Engineer: The target is the bacillithiol system redox-active protein YtxJ from Flavobacteriaceae, possibly a single domain of it: MGVFGNMFKKSSGQKKEEVKQNNINWIPLKTVDQIKAVTKRSHNKPVGIFKHSTRCAISKTVIKNFDQGFPKELNEKIDIFYIDLLNYRDVSNEVGYEYQVLHQSPQFLLINKGEAVLHASHYDITQIDLEKILK

The starting binder is an antibody Fv: VH: EVQLVQSGAEVKKPGASVKVSCKASGYTFTRVNIHWVRQAPGQGLEWIGYIKPLSEFTTYARKFQGRVTMTADTSTSTVYMELSSLRSEDTAVYYCARIHLSYRNAFAYWGQGTLVTVSS VL: DVQVTQSPSSLSASVGDRVTITCRSSQSARNYRGTNLLSWYLHKPGKAPQLLIYEASKRVSGVPDRFSGSGSGTDFTLTISSLQPEDFATYYCQQNKRRSYTFGQGTKVEIK

Backbone model:
Amino acid sequence: MGVFGNMFKKSSGQKKEEVKQNNINWIPLKTVDQIKAVTKRSHNKPVGIFKHSTRCAISKTVIKNFDQGFPKELNEKIDIFYIDLLNYRDVSNEVGYEYQVLHQSPQFLLINKGEAVLHASHYDITQIDLEKILK
Amino acid sequence: EVQLVQSGAEVKKPGASVKVSCKASGYTFTRVNIHWVRQAPGQGLEWIGYIKPLSEFTTYARKFQGRVTMTADTSTSTVYMELSSLRSEDTAVYYCARIHLSYRNAFAYWGQGTLVTVSS
Amino acid sequence: DVQVTQSPSSLSASVGDRVTITCRSSQSARNYRGTNLLSWYLHKPGKAPQLLIYEASKRVSGVPDRFSGSGSGTDFTLTISSLQPEDFATYYCQQNKRRSYTFGQGTKVEIK
Repeated sequence: MGVFGNMFKKSSGQKKEEVKQNNINWIPLKTVDQIKAVTKRSHNKPVGIFKHSTRCAISKTVIKNFDQGFPKELNEKIDIFYIDLLNYRDVSNEVGYEYQVLHQSPQFLLINKGEAVLHASHYDITQIDLEKILK
Repeated sequence: EVQLVQSGAEVKKPGASVKVSCKASGYTFTRVNIHWVRQAPGQGLEWIGYIKPLSEFTTYARKFQGRVTMTADTSTSTVYMELSSLRSEDTAVYYCARIHLSYRNAFAYWGQGTLVTVSS
Repeated sequence: DVQVTQSPSSLSASVGDRVTITCRSSQSARNYRGTNLLSWYLHKPGKAPQLLIYEASKRVSGVPDRFSGSGSGTDFTLTISSLQPEDFATYYCQQNKRRSYTFGQGTKVEIK
């Protein structure tokens, strides 16, 4: 039971399972027409927009930590979109213009009734208490 | 260079509607909200609302809810503001305005103004 | 609703005088980052308003150094350090924190 039991636990399939499970029901944002729909949707319930760079180590760490800290129950209170900045820079730019927020990477915007009511960038994104804000 | 050029002066009777245009040039029309502000004689500046030209979503000041409608035509880079059920107190100079992103929500650019006169 | 009140309603001053105008907002102009979203405008008869100051204290490019803004939260001040003949105008503050783009009632500055 001793040393070999710890070795099997340290192979840690649980950490791989945690990493593969998404808490956020991510919706891809890939077109300018979708931005119109996001604005409309934000009049019925808040919308989040996460700008993510798939090649950036900071962005990868931030999006993972943001997802892990997200209570699954909040998926019913907020729709969260993501923009792949590598492939959809034009869409990211148009989001910046639609909501009047200068682009940063990574960046999260909280949209309510067509306006960005907050935004955060880089590691500040992980400090957002969405559960408190959405009450 | 950014320009906002408004339609000409209007004279209306009470109960009518007026539609003022604001043609934008010198920037990408769909990327910046257009606000409307008025000044009645002897009064201060009064914010009416704004339109997002890309999505056409609008926000109106409470005082104007139900009487104001804003629209955008991207093919002509023009915003319209229509005010219905006109009253004599709606006599004012109406301005369109937009922000400069570097100045946050401050109105950096203004149209020349459109005088709307409501008289019996 | 946000209410914005300026003081005084009007004043008379001589060229070279220091002029101070105050602006009070019923709600804080600070956003979640602590930025004061308050602007100052100059308005002359027959012309469109002109933006002077944004974020309470920042001068727009091309605005003379005699114009300065200060304050935080709910209380703000526009100062004209040495009044010039072209500064005869009505001045407006505006809180432009989201969905509330409320102007003050204006301060008319008359030059003797």

Where do they meet?

Analyst: Structures and binding outcomes alike are computed here, and none is measured. Numbering runs sequentially along each chain. The heavy-chain loops cover target helical residues from V32 to H43 and E94 to E98, plus the loop around Q100. The light-chain loops lie along the target strand from E115 to H119.

Engineer: The first candidate is heavy-chain L54F, in CDR-H2, where leucine rests against target V32. How does it fare?

Analyst: Predicted affinity rises sharply, and this becomes the reference, the best design so far and the base for further mutations. Phenylalanine keeps target V32 and reaches I35 and K36, so its larger nonpolar surface probably covers the helix better.

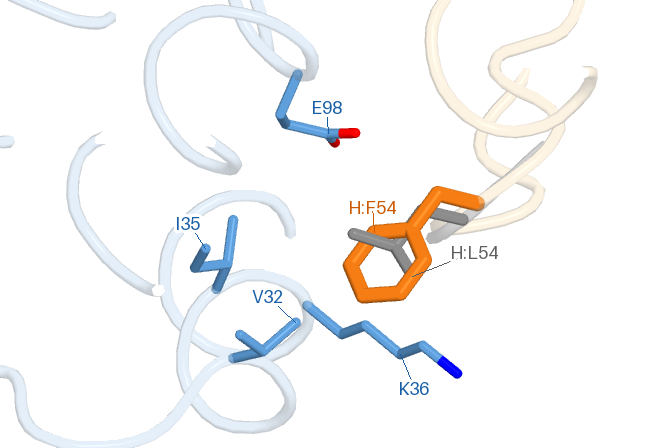
Heavy-chain L54F, with the old side chain gray, the new one orange, and target V32, I35, K36 and E98 blue. Only one of the repeated predictions is pictured each time, with dashes for its possible hydrogen bonds; the description keeps to bonds found in a majority of the models.

Engineer: What about heavy-chain F54H, changing the ring that now touches target V32, I35 and K36?

Analyst: It is predicted to be deleterious, so F54 stays. Histidine only grazes target V32 and E94, and among other shifts, heavy-chain R31 loses its salt bridge to E94. A smaller, more polar ring seems less suited to this patch.

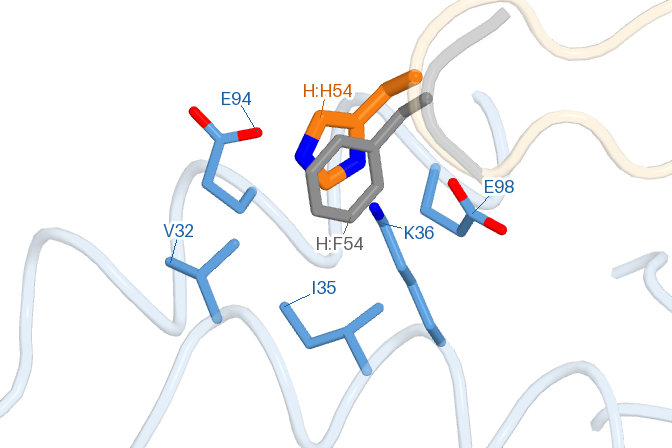
Heavy-chain F54H beside target V32, I35, K36 and E94.

Engineer: Heavy-chain K52, in the same loop, lies against target G114 and hydrogen-bonds to the backbone of E98 and G114. What does K52N do?

Analyst: It brings a large predicted loss, and the reference keeps lysine. The candidate has no reliable pose from which to read contacts. Asparagine may be too short to span those backbone groups, and it lacks the positive charge that suits carbonyl oxygens.

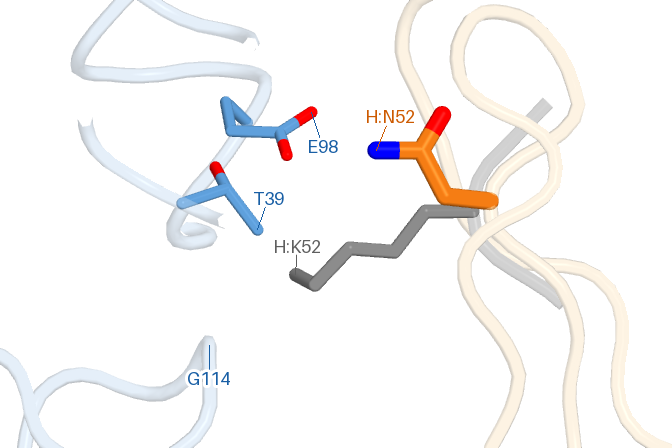
Heavy-chain K52N laid onto the reference pose, with target T39, E98 and G114.

Engineer: In CDR-H3, heavy-chain L101 contacts target Q100 and L102. How does L101I compare?

Analyst: The mutation is predicted to be neutral and is not carried forward. Isoleucine touches the same residues, suggesting that this loop accepts either branching pattern in a nonpolar side chain of that size.

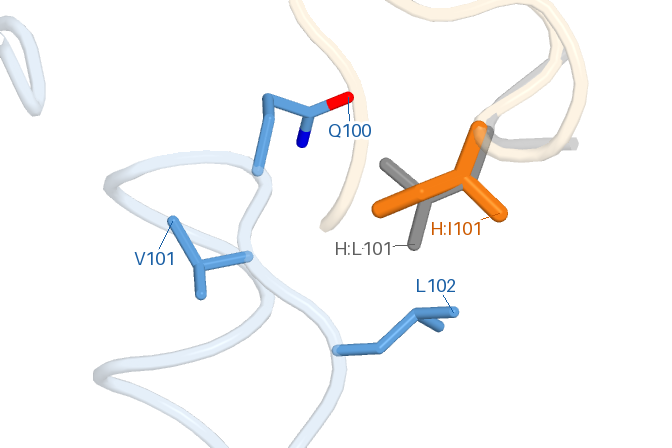
Heavy-chain L101I with target Q100, V101 and L102.

Engineer: Heavy-chain R31, in CDR-H1, forms a salt bridge with target E94 and leans on Y97, while its backbone hydrogen-bonds to Q100. What happens with R31L?

Analyst: Predicted affinity falls steeply, so arginine remains. The complex cannot be placed with confidence. Leucine has no charge to pair with target E94, which is a plausible cause.

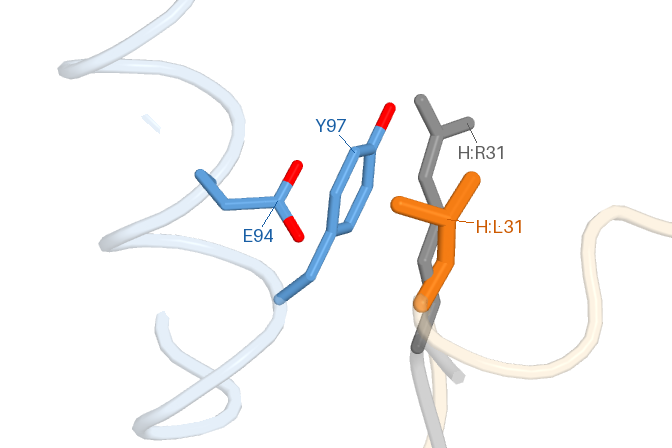
Heavy-chain R31L near target E94 and Y97.

Engineer: Light-chain Y32, in CDR-L1, sits against target V117, L118 and H119, with hydrogen bonds to the side chain and backbone of H119. What about Y32L?

Analyst: It is predicted to be tolerated, with no clear gain, and the reference stands. Leucine loses the bonds to target H119 but meets nonpolar V117, L118 and I133. Among other rearrangements, heavy-chain R104 bonds to target H119 and light-chain R33 pairs with target D124. These gains may offset the losses.

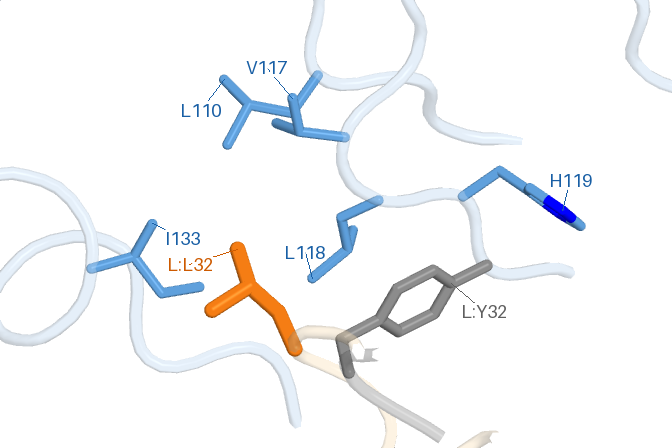
Light-chain Y32L among target V117, L118, H119 and I133.

Engineer: And light-chain Y32K, replacing that same tyrosine on target V117, L118 and H119?

Analyst: The modelled interface deteriorates, so tyrosine stays. Lysine touches only target L118. It probably gives up tyrosine's interactions without supplying the nonpolar packing that leucine offers.

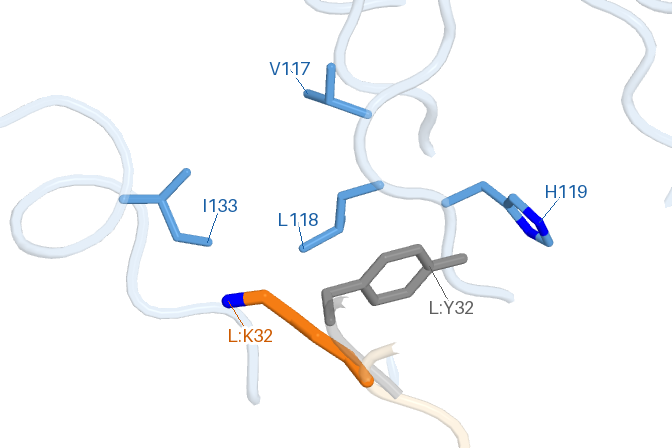
Light-chain Y32K with target V117, L118, H119 and I133.

Engineer: Light-chain R99, in CDR-L3, touches target E115 and the similarly positive K113, and its backbone bonds to E115. What does reversing the charge with R99E do?

Analyst: Predicted affinity is essentially unchanged, and R99 is retained. Glutamate keeps the backbone bond and the contact with target K113, but now sits near negative E115. One repulsion seems to replace another.

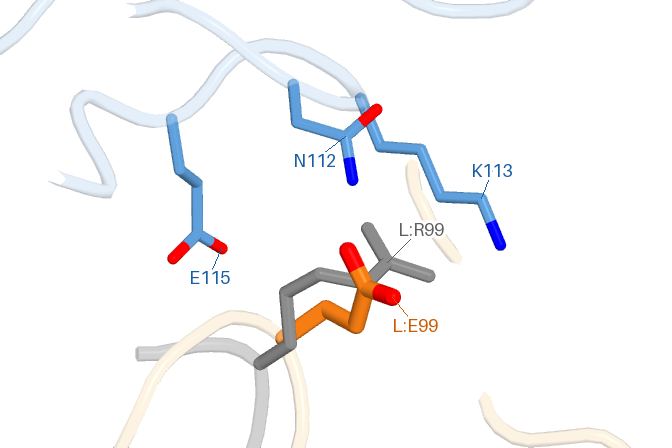
Light-chain R99E beside target N112, K113 and E115.

Engineer: Heavy-chain Y50, in CDR-H2, also touches target E115 and hydrogen-bonds to it. How does Y50W do?

Analyst: That is a predicted loss, leaving the reference as it is. Tryptophan merely brushes target K113, G114 and E115, and heavy-chain F54 loses contact with target I35. The bulkier ring apparently cannot reproduce the bond from tyrosine's hydroxyl.

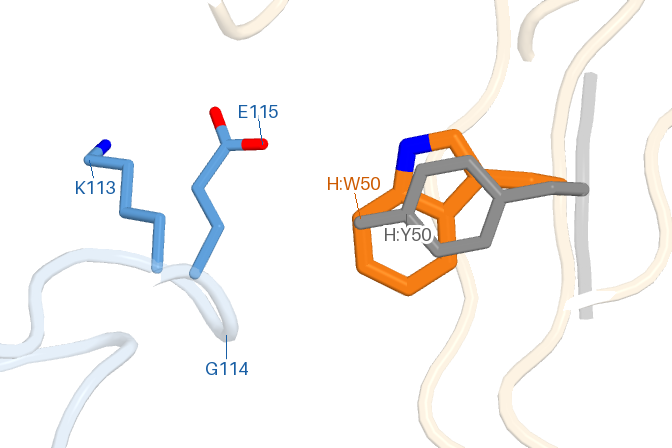
Heavy-chain Y50W with target K113, G114 and E115.

Engineer: Nearby, heavy-chain S55 rests on target K36 and hydrogen-bonds to E98. What is the result of S55R?

Analyst: It is predicted to be severely damaging, and serine stays. No dependable pose emerges, so the reason is uncertain. Arginine could pair with glutamate in principle, but here it may crowd the helix and bring positive charge close to target K36.

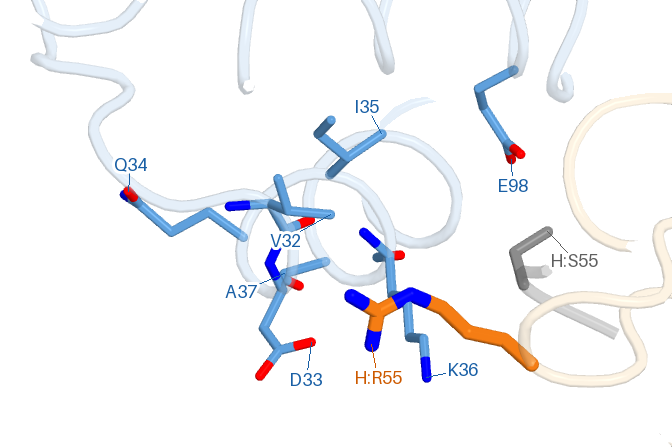
Heavy-chain S55R laid onto the reference pose, with target V32 through A37 and E98.

Engineer: What about heavy-chain R31V, at the arginine that engages target E94, Y97 and Q100?

Analyst: Predicted affinity falls, and the candidate is set aside. Valine keeps the contact with target Y97 and the backbone bond to Q100, but the E94 salt bridge is gone. Losing that charge pair could explain both valine and leucine, though the contacts do not show why leucine fares worse.

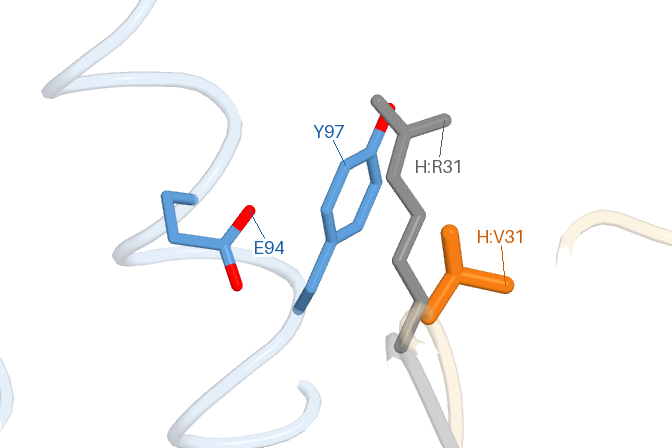
Heavy-chain R31V near target E94 and Y97.

Engineer: Light-chain R33, in CDR-L1, lies against target H119 and bonds to its backbone. How does R33F compare?

Analyst: The modelled interface improves greatly, so the reference now carries this mutation along with heavy-chain L54F. Phenylalanine settles against target A120 and D124. Neighbouring light-chain Y32 leaves target V117 and H119 to contact I128 and bond to the backbone of D129, while heavy-chain N33 meets target Q100. The benefit may come from both the ring's packing and the repositioned tyrosine.

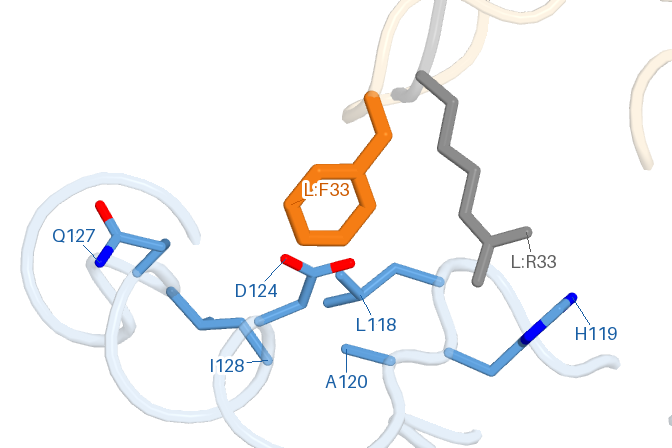
Light-chain R33F with target H119, A120, D124 and I128.

Engineer: In this reference, heavy-chain R31 still pairs with target E94 and touches Y97. What does R31V do here?

Analyst: It is predicted to be strongly deleterious, so arginine is kept. Valine again touches target Y97 and bonds through its backbone to Q100, without the salt bridge. Heavy-chain F54 loses target I35, as it does in the earlier valine candidate. The missing charge pair remains a likely cause, but the larger penalty has no clear explanation in the contacts.

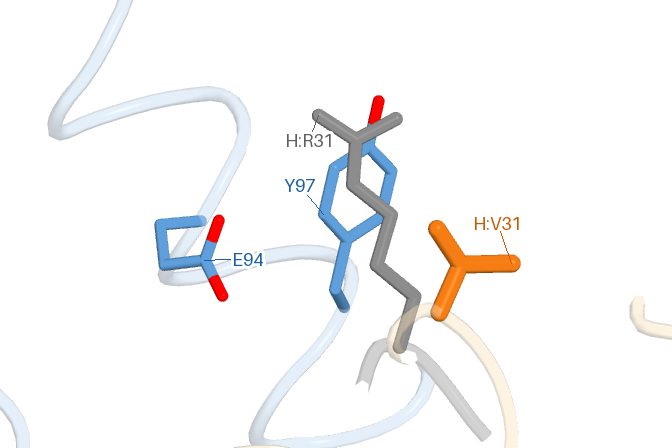
Heavy-chain R31V with target E94 and Y97.

Engineer: Next to that arginine, heavy-chain V32 hardly reaches target Q100. What about V32Q?

Analyst: It is predicted to be beneficial and joins the reference. Glutamine hydrogen-bonds to target Q100, and heavy-chain L101 gains contact with target Y97. The longer side chain probably helps by bringing an amide within reach of a polar partner.

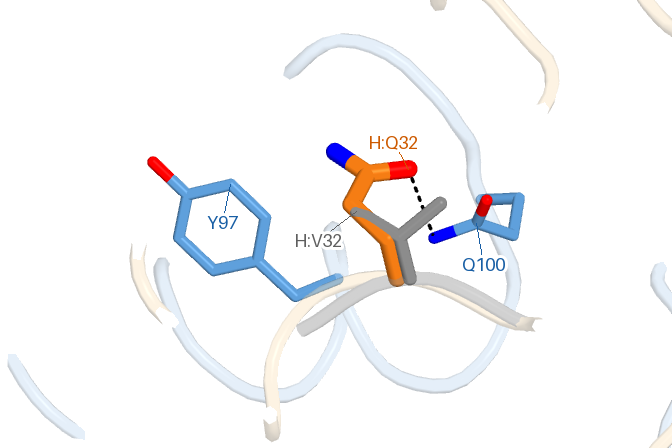
Heavy-chain V32Q beside target Y97 and Q100.

Engineer: Which design comes out best overall?

Analyst: The one combining heavy-chain V32Q/L54F with light-chain R33F. It shows a large predicted gain over the start, and its interface is modelled with confidence.

Its sequence is: VH: EVQLVQSGAEVKKPGASVKVSCKASGYTFTRQNIHWVRQAPGQGLEWIGYIKPFSEFTTYARKFQGRVTMTADTSTSTVYMELSSLRSEDTAVYYCARIHLSYRNAFAYWGQGTLVTVSS VL: DVQVTQSPSSLSASVGDRVTITCRSSQSARNYFGTNLLSWYLHKPGKAPQLLIYEASKRVSGVPDRFSGSGSGTDFTLTISSLQPEDFATYYCQQNKRRSYTFGQGTKVEIK

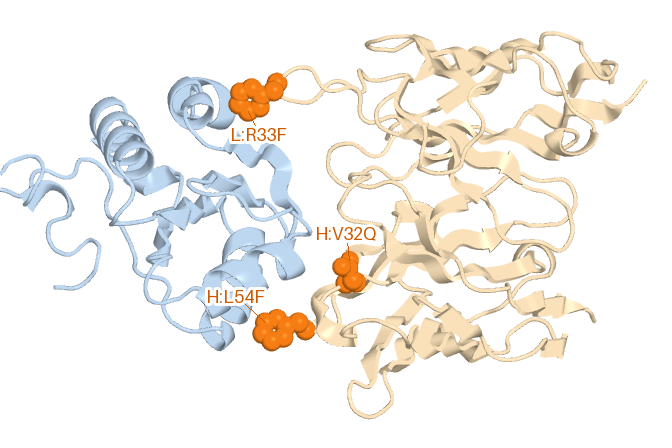
The whole final complex, with the target pale blue, the binder pale orange, and side chains that differ from the start as orange spheres.

Engineer: What does this target want from a binder?

Analyst: The predictions favor nonpolar aromatic rings at heavy-chain 54, against target V32, I35 and K36, and at light-chain 33, against target A120 and D124. They also favor well-placed polar groups: heavy-chain R31 to pair with target E94, heavy-chain Q32 to bond with target Q100, and heavy-chain K52 to reach the target backbone at E98 and G114. The hydroxyls of heavy-chain Y50 and S55 suit target E115 and E98, respectively.

There is some latitude in isoleucine at heavy-chain 101, glutamate at light-chain 99 and leucine at light-chain 32, although those comparisons all precede light-chain R33F. The predictions argue against removing the charge at heavy-chain 31 or 52, putting bulky tryptophan at heavy-chain 50 or arginine at heavy-chain 55, and facing nonpolar target patches with histidine at heavy-chain 54 or lysine at light-chain 32.